Side-chain changes in a minibinder against a DUF4258 protein

The target is a bacterial DUF4258 domain-containing protein. Its binding site spans several strands, the end of a helix and nearby loops, with hydrophobic side chains flanked by charged ones.

Target sequence: MNMVSRDSYLWTQHSRMKMRQYRLTESRVKRIIRHPARVEEGILEGAIAAMQPAEGKKYSEIWTMYVLSKTKDKSKNIKIITAWRYPGKSPERDPIPAEILREIRSII

The starting design is a 63-residue minibinder that faces this site with two helices: MTVREQADIYVEMVRDDLKDKQTEAQLEAHAAIVRRYMREVPRDSPSYRRLEAVLRRLERLMQ

Modelled complex:
Amino acid sequence: MNMVSRDSYLWTQHSRMKMRQYRLTESRVKRIIRHPARVEEGILEGAIAAMQPAEGKKYSEIWTMYVLSKTKDKSKNIKIITAWRYPGKSPERDPIPAEILREIRSII
Amino acid sequence: MTVREQADIYVEMVRDDLKDKQTEAQLEAHAAIVRRYMREVPRDSPSYRRLEAVLRRLERLMQ
């Protein structure tokens, strides 16, 4: 019944690479998507960037970008494009770093 | 995938997310995306009505 809770996530090769780089688990990324403290949109059609503050004493952020789509088997509705950490507080305008934007554009 | 299909998926995601307690910031983040879809989905569509219903629920939880 609840399609989002089982087999609903597709993890791209790029996102897995970024998750290894930034030491992010699937569970951590899913938690951000389900309980975002901040969201941004408009970078790609259908894409949502979501954020939670990271753990630790100094403020920093964990971000993920995903699209809502259906796979051929219709079991996965959330495709994880990328994830990253941002040291400190990201800007209110244009919070996504330029290198992340370039990486996303090269994937499409 | 059409904007209506995206909106329907997002509504289901929020309904599932609301099974857990959300902070006001988290409710507001969800509501922002719901409102975005409401601007893009035809007002006379079933998808719009589902968006309206979940937004009303989000707003109640924030009060």

All structures here are computed, as is every verdict on whether a mutation strengthens, weakens or maintains binding; nothing is measured. Each trial mutates the parent, meaning the best binder so far, and is compared with it.

Trial 1 is p.His30Met in helix 2, where histidine hydrogen-bonds to the backbone of target Arg34 and rests against Pro36. The mutation is predicted to impair binding severely, and the variant has no reliable placement on the target. Methionine cannot donate that hydrogen bond and lacks a flat ring, either of which may matter.

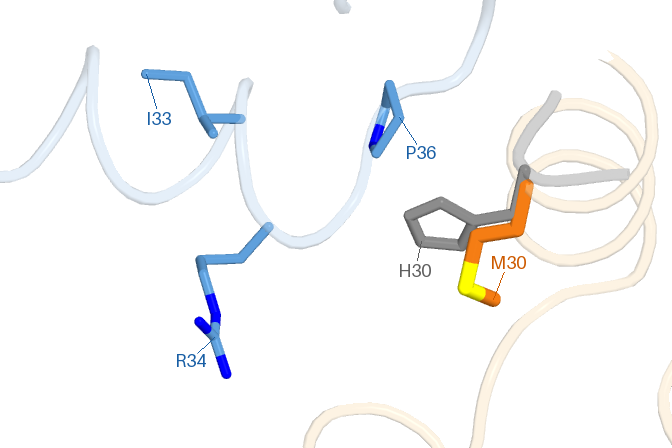
Binder p.His30Met near target Ile33, Arg34 and Pro36, with the old side chain gray, the new one orange and target residues blue. Dashes in these pictures mark polar contacts in a single prediction; the discussion ignores those that don't recur across predictions.

Trial 2, p.Glu12Met, replaces a helix 1 glutamate that makes no consistent target contact. Predicted binding is greatly impaired, and the bound arrangement becomes uncertain. The parent's contacts do not explain this result.

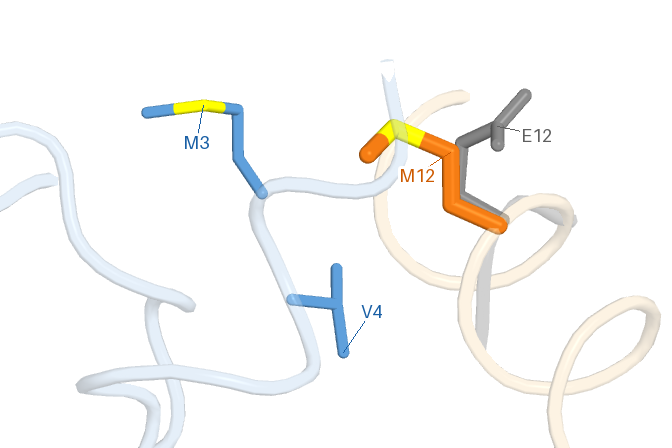
Binder p.Glu12Met with target Met3 and Val4.

In trial 3, p.Gln26His alters a helix 2 glutamine that lies against target His35 and hydrogen-bonds to its backbone. This is predicted to impair binding sharply. No dependable complex emerges, perhaps because a rigid ring cannot put a donor where the flexible glutamine does.

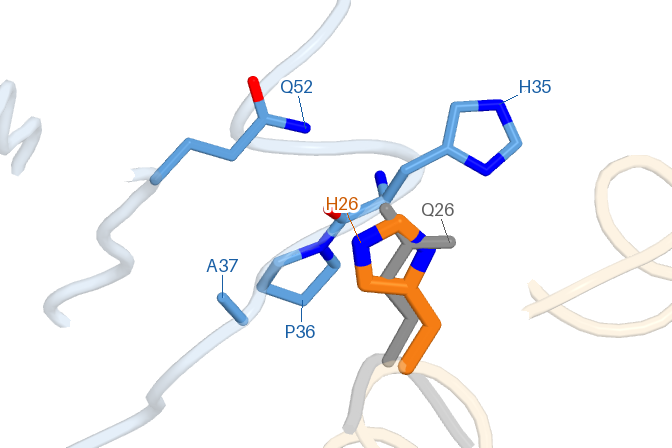
Binder p.Gln26His with target His35, Pro36, Ala37 and Gln52.

Trial 4, p.Gln26Gly, changes the same partner of target His35. Binding is predicted to be impaired, again without a well-defined placement. Glycine has no side chain to offer and tends to loosen helices, both plausible costs.

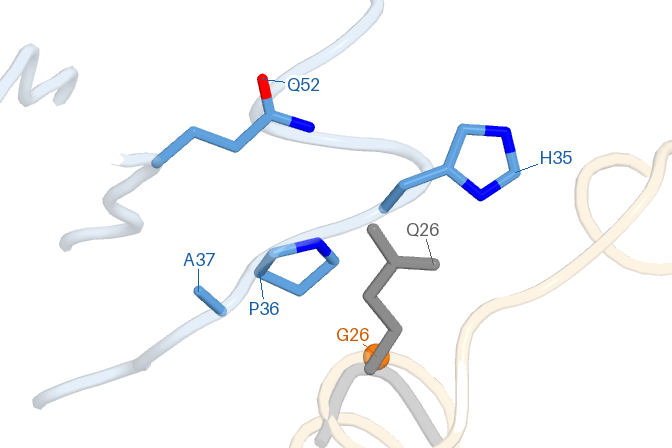
Binder p.Gln26Gly with target His35, Pro36, Ala37 and Gln52.

Trial 5 makes p.Ile9Phe in helix 1, where isoleucine touches target Leu68 and Asn77. It is predicted to improve binding greatly, and the variant becomes the parent. Phenylalanine keeps both contacts and also reaches target Val4, Lys76 and Ile78. Elsewhere, binder Met1 gains contact with target Lys76, and binder Met13 with target Leu68. The broad ring probably covers nonpolar surface that isoleucine leaves open.

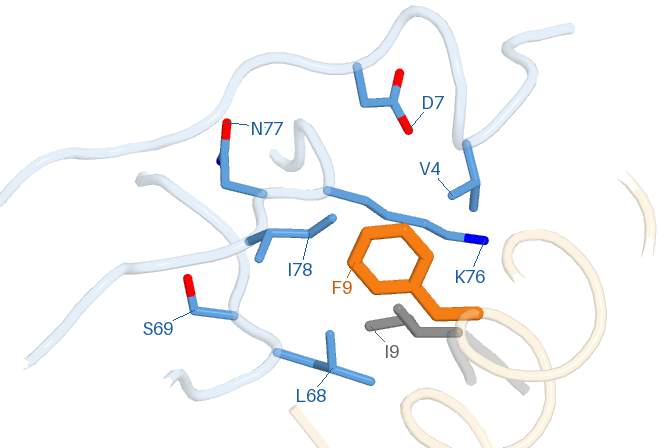
Binder p.Ile9Phe with target Val4, Leu68, Lys76, Asn77 and Ile78.

Trial 6 is p.Ile33Trp, at a helix 2 position seated against target Val39 and Ile48. The prediction is severely impaired binding, with no trustworthy bound arrangement. The space between these strand residues likely suits isoleucine but cannot hold a bulky double ring.

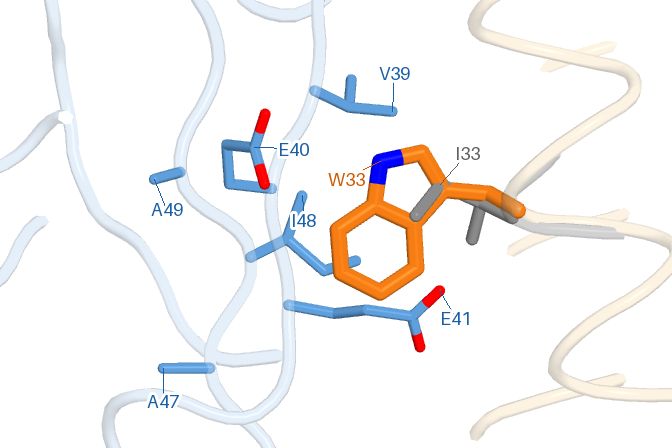
Binder p.Ile33Trp, overlaid on the parent's pose, with target Val39, Glu41 and Ile48.

In trial 7, p.Ala25Met lengthens a helix 2 residue that only grazes target Pro36 and Ala37. The mutation is predicted to improve binding and is carried forward. Methionine now sits against target Ala37, suggesting that its length closes a gap that alanine cannot span.

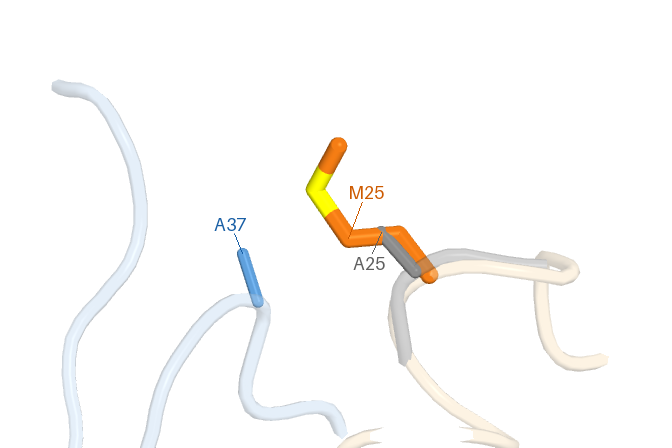
Binder p.Ala25Met with target Ala37.

Trial 8, p.Ala32Lys, changes another helix 2 alanine, this one scarcely reaching target Val39 and Glu41. Predicted binding improves, and the lysine joins the parent. It lies along target Val39, hydrogen-bonds to that residue's backbone and forms a salt bridge with Glu40. Both parts of lysine appear useful here: the carbon chain for packing and the charged tip for polar partners.

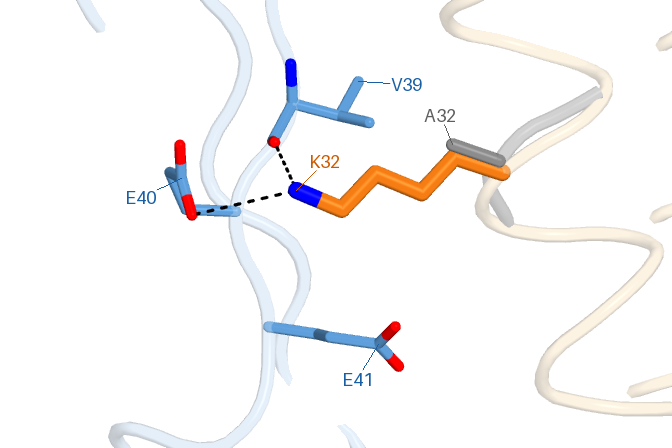
Binder p.Ala32Lys with target Val39, Glu40 and Glu41.

Trial 9, p.His30Tyr, returns to the histidine that meets target Pro36 and the Arg34 backbone. It is predicted to impair binding, although tyrosine keeps both interactions. Binder Met13 gains contacts with target Arg34, and binder Arg39 pairs with target Glu41, while binder Gln22 loses its packing against target His35. The larger ring may shift the fit around this loop, but the contacts give no clear explanation.

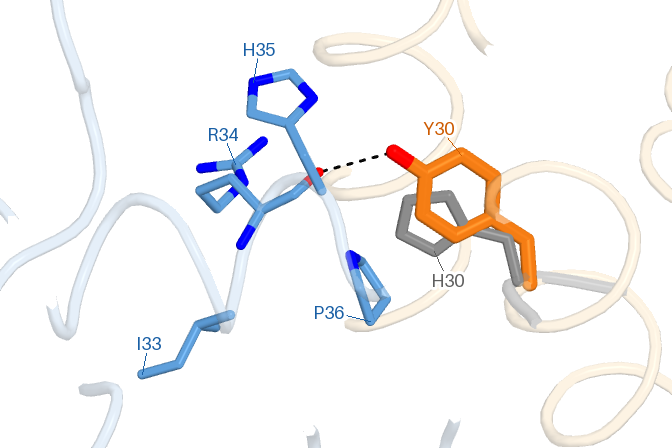
Binder p.His30Tyr with target Ile33, Arg34, His35 and Pro36.

Trial 10 applies p.Lys32Asn to the lysine engaging target Val39 and Glu40. Binding is predicted to be heavily impaired. Asparagine merely brushes target Val39 and Glu41, without the hydrogen bond or salt bridge. Like alanine, it is uncharged and probably too short for the job.

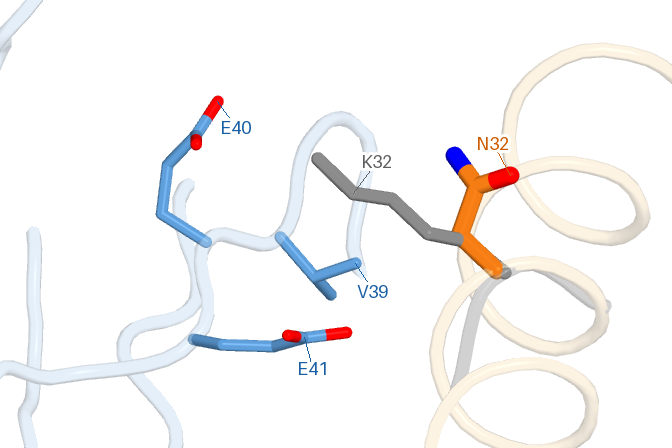
Binder p.Lys32Asn with target Val39, Glu40 and Glu41.

In trial 11, p.Tyr10Phe removes the hydroxyl from a helix 1 ring resting on target Ile48 and Leu68. This is predicted to improve binding, giving a new parent. The ring keeps both partners, though binder His30 loses its hydrogen bond to the target Arg34 backbone. One likely reason for the gain is that a hydroxyl is costly to pull out of water and place beside hydrophobic residues.

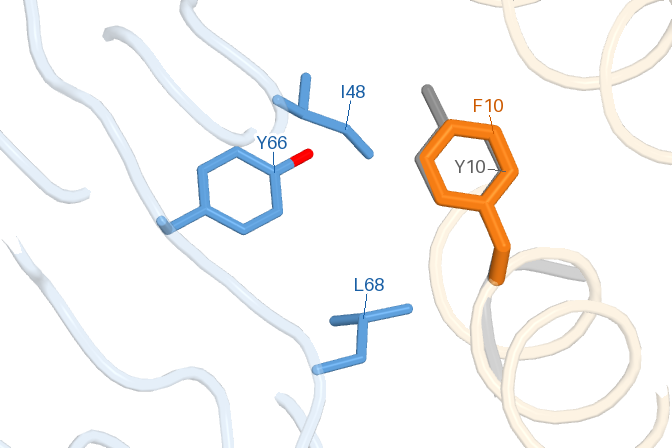
Binder p.Tyr10Phe with target Ile48, Tyr66 and Leu68.

Trial 12 is p.Gln26Phe. In this parent, the glutamine touches target His35 and Pro36 and still bonds to the His35 backbone. The mutation is predicted to impair binding greatly. Phenylalanine retains only the Pro36 contact, and binder Gln6, Phe9 and Gln22 lose their packing against target Leu68, Ile78 and His35, respectively. Taken with histidine and glycine, this suggests that the position needs glutamine's particular reach and amide group.

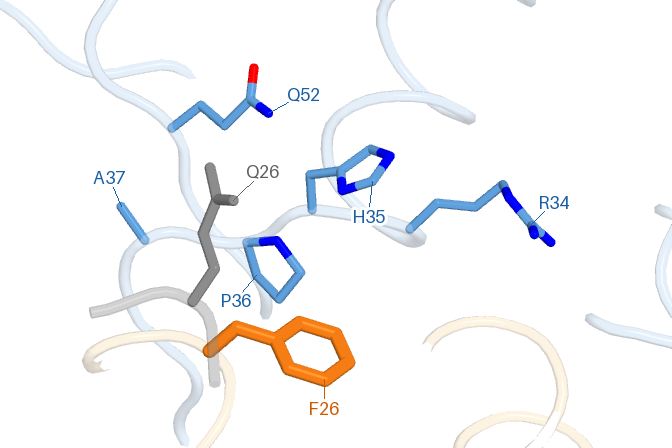
Binder p.Gln26Phe with target Arg34, His35, Pro36 and Ala37.

Trial 13, p.Met13Tyr, replaces a helix 1 methionine lying among target Tyr66, Leu68 and Ile78. A large impairment of binding is predicted. Tyrosine touches target Ile33 and Ile78 but leaves Tyr66 and Leu68, and binder Phe9, Gln22 and Gln26 also lose interactions. A flexible, nonpolar chain probably conforms to this patch better than a rigid ring with a polar tip.

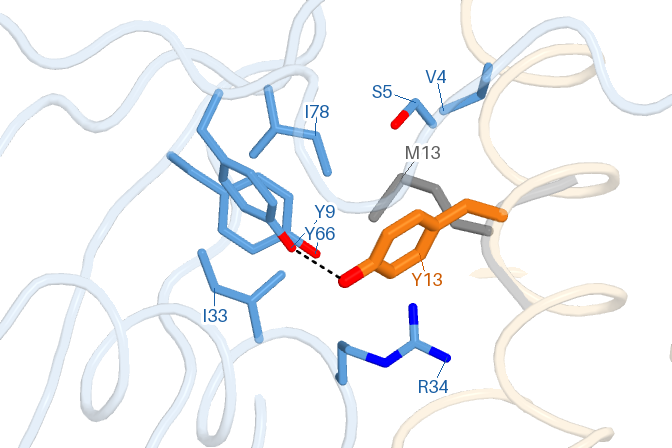
Binder p.Met13Tyr with target Ile33, Arg34, Tyr66 and Ile78.

In trial 14, p.Phe9Tyr adds a hydroxyl to the ring contacting target Leu68, Lys76, Asn77 and Ile78. Predicted binding is about the same, so the parent keeps phenylalanine. Tyrosine holds those contacts and also touches target Val4. The shared ring seems to do the work, with the hydroxyl tolerated more readily than at binder position 10.

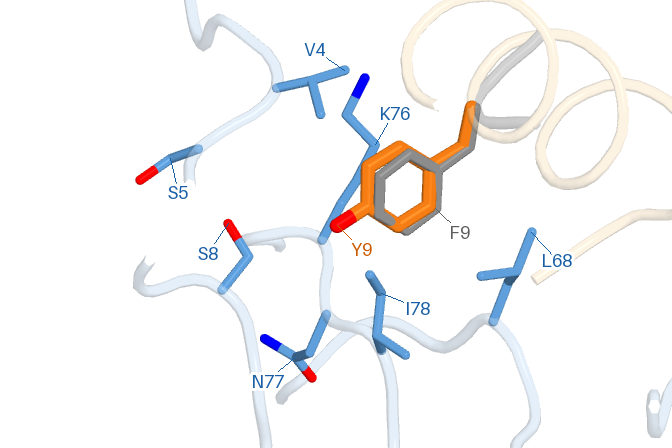
Binder p.Phe9Tyr with target Val4, Leu68, Lys76, Asn77 and Ile78.

Trial 15 makes p.Asp16Thr in helix 1, where aspartate forms a salt bridge with target Arg34. It is predicted to leave binding essentially unchanged and is not kept. A backbone hydrogen bond with Arg34 appears in place of the bridge. The charge may be dispensable because binder Asp17 and Asp20 can pair with the same arginine.

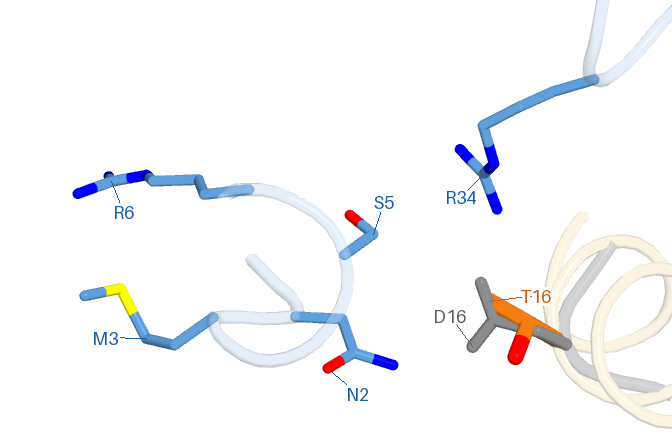
Binder p.Asp16Thr with target Met3, Ser5, Arg6 and Arg34.

Trial 16, p.Ala29Leu, enlarges a helix 2 alanine set against target Pro36, Arg38 and Val39. It is predicted to impair binding severely. Leucine adds contact with target Ala37, and binder Arg39 pairs with target Glu41. However, binder Met13 leaves target Tyr66, and binder Asp20 and Gln22 lose their polar links to target Arg34. Leucine may wedge the proteins apart where alanine already fits closely, so a local gain comes with losses farther away.

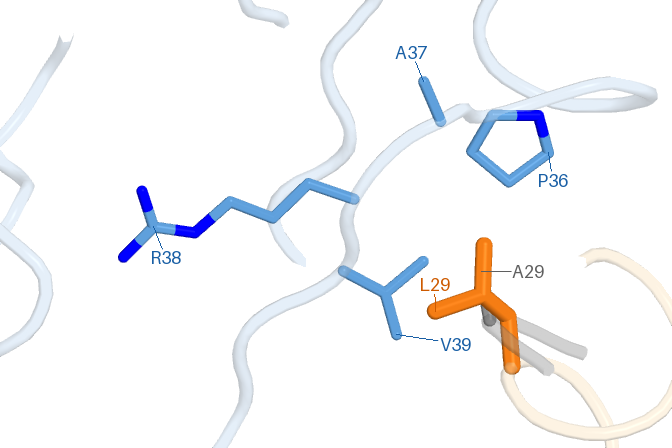
Binder p.Ala29Leu with target Pro36, Ala37, Arg38 and Val39.

Trial 17, p.Asp16Val, revisits the aspartate paired with target Arg34. Binding is predicted to stay about level, and the parent stands. Valine, like threonine, shows a backbone hydrogen bond with Arg34, suggesting that this position needs neither a charge nor a hydroxyl.

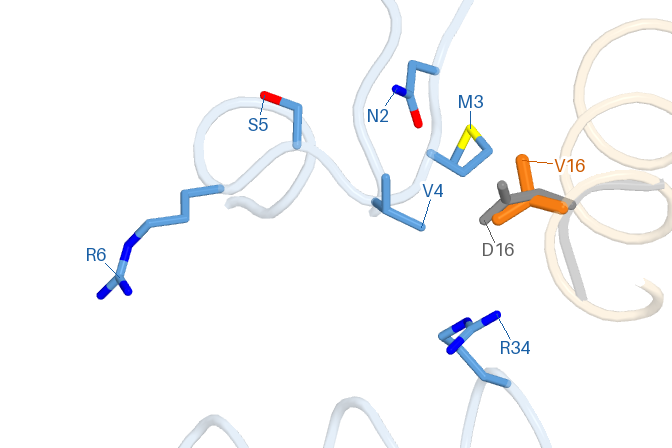
Binder p.Asp16Val with target Met3, Val4, Ser5, Arg6 and Arg34.

The best design in the series is p.Ile9Phe + p.Tyr10Phe + p.Ala25Met + p.Ala32Lys. Its interface is modelled with confidence, and it is predicted to bind far better than the start.

Final sequence: MTVREQADFFVEMVRDDLKDKQTEMQLEAHAKIVRRYMREVPRDSPSYRRLEAVLRRLERLMQ

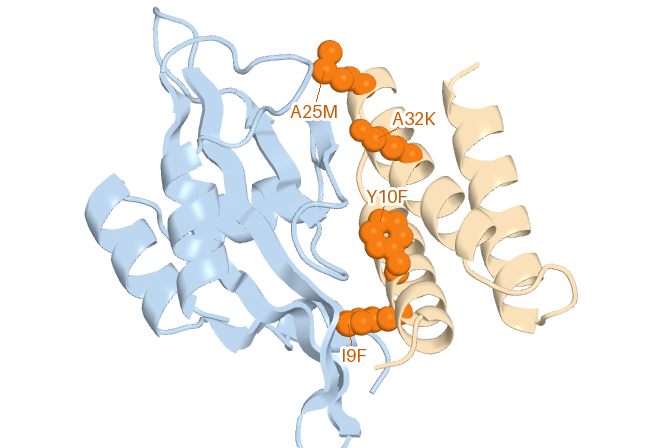
The final complex, with the target pale blue, the binder pale orange and the side chains that differ from the start as orange spheres.

On binder helix 1, the predictions favor a hydrophobic face over target Ile48, Tyr66, Leu68 and Ile78. That means phenylalanine or tyrosine at position 9, phenylalanine at 10 and flexible methionine at 13. Binder aspartates surround target Arg34, though position 16 also accepts threonine or valine. Binder Glu12, which pairs with target Lys76 in the final model, is best retained.

On binder helix 2, they favor methionine at 25 to reach target Ala37, glutamine at 26 to bond with the target His35 backbone, and histidine at 30 against target Pro36. Around target Val39, they favor a small alanine at 29, isoleucine at 33 and a long, positive lysine at 32 that also reaches target Glu40.

The predictions argue against replacing binder Gln26 or His30, shortening Lys32, or adding bulk at positions 13, 29 and 33. Larger side chains appear to help where target surface is still within reach and uncovered, and to hurt where the fit is already close.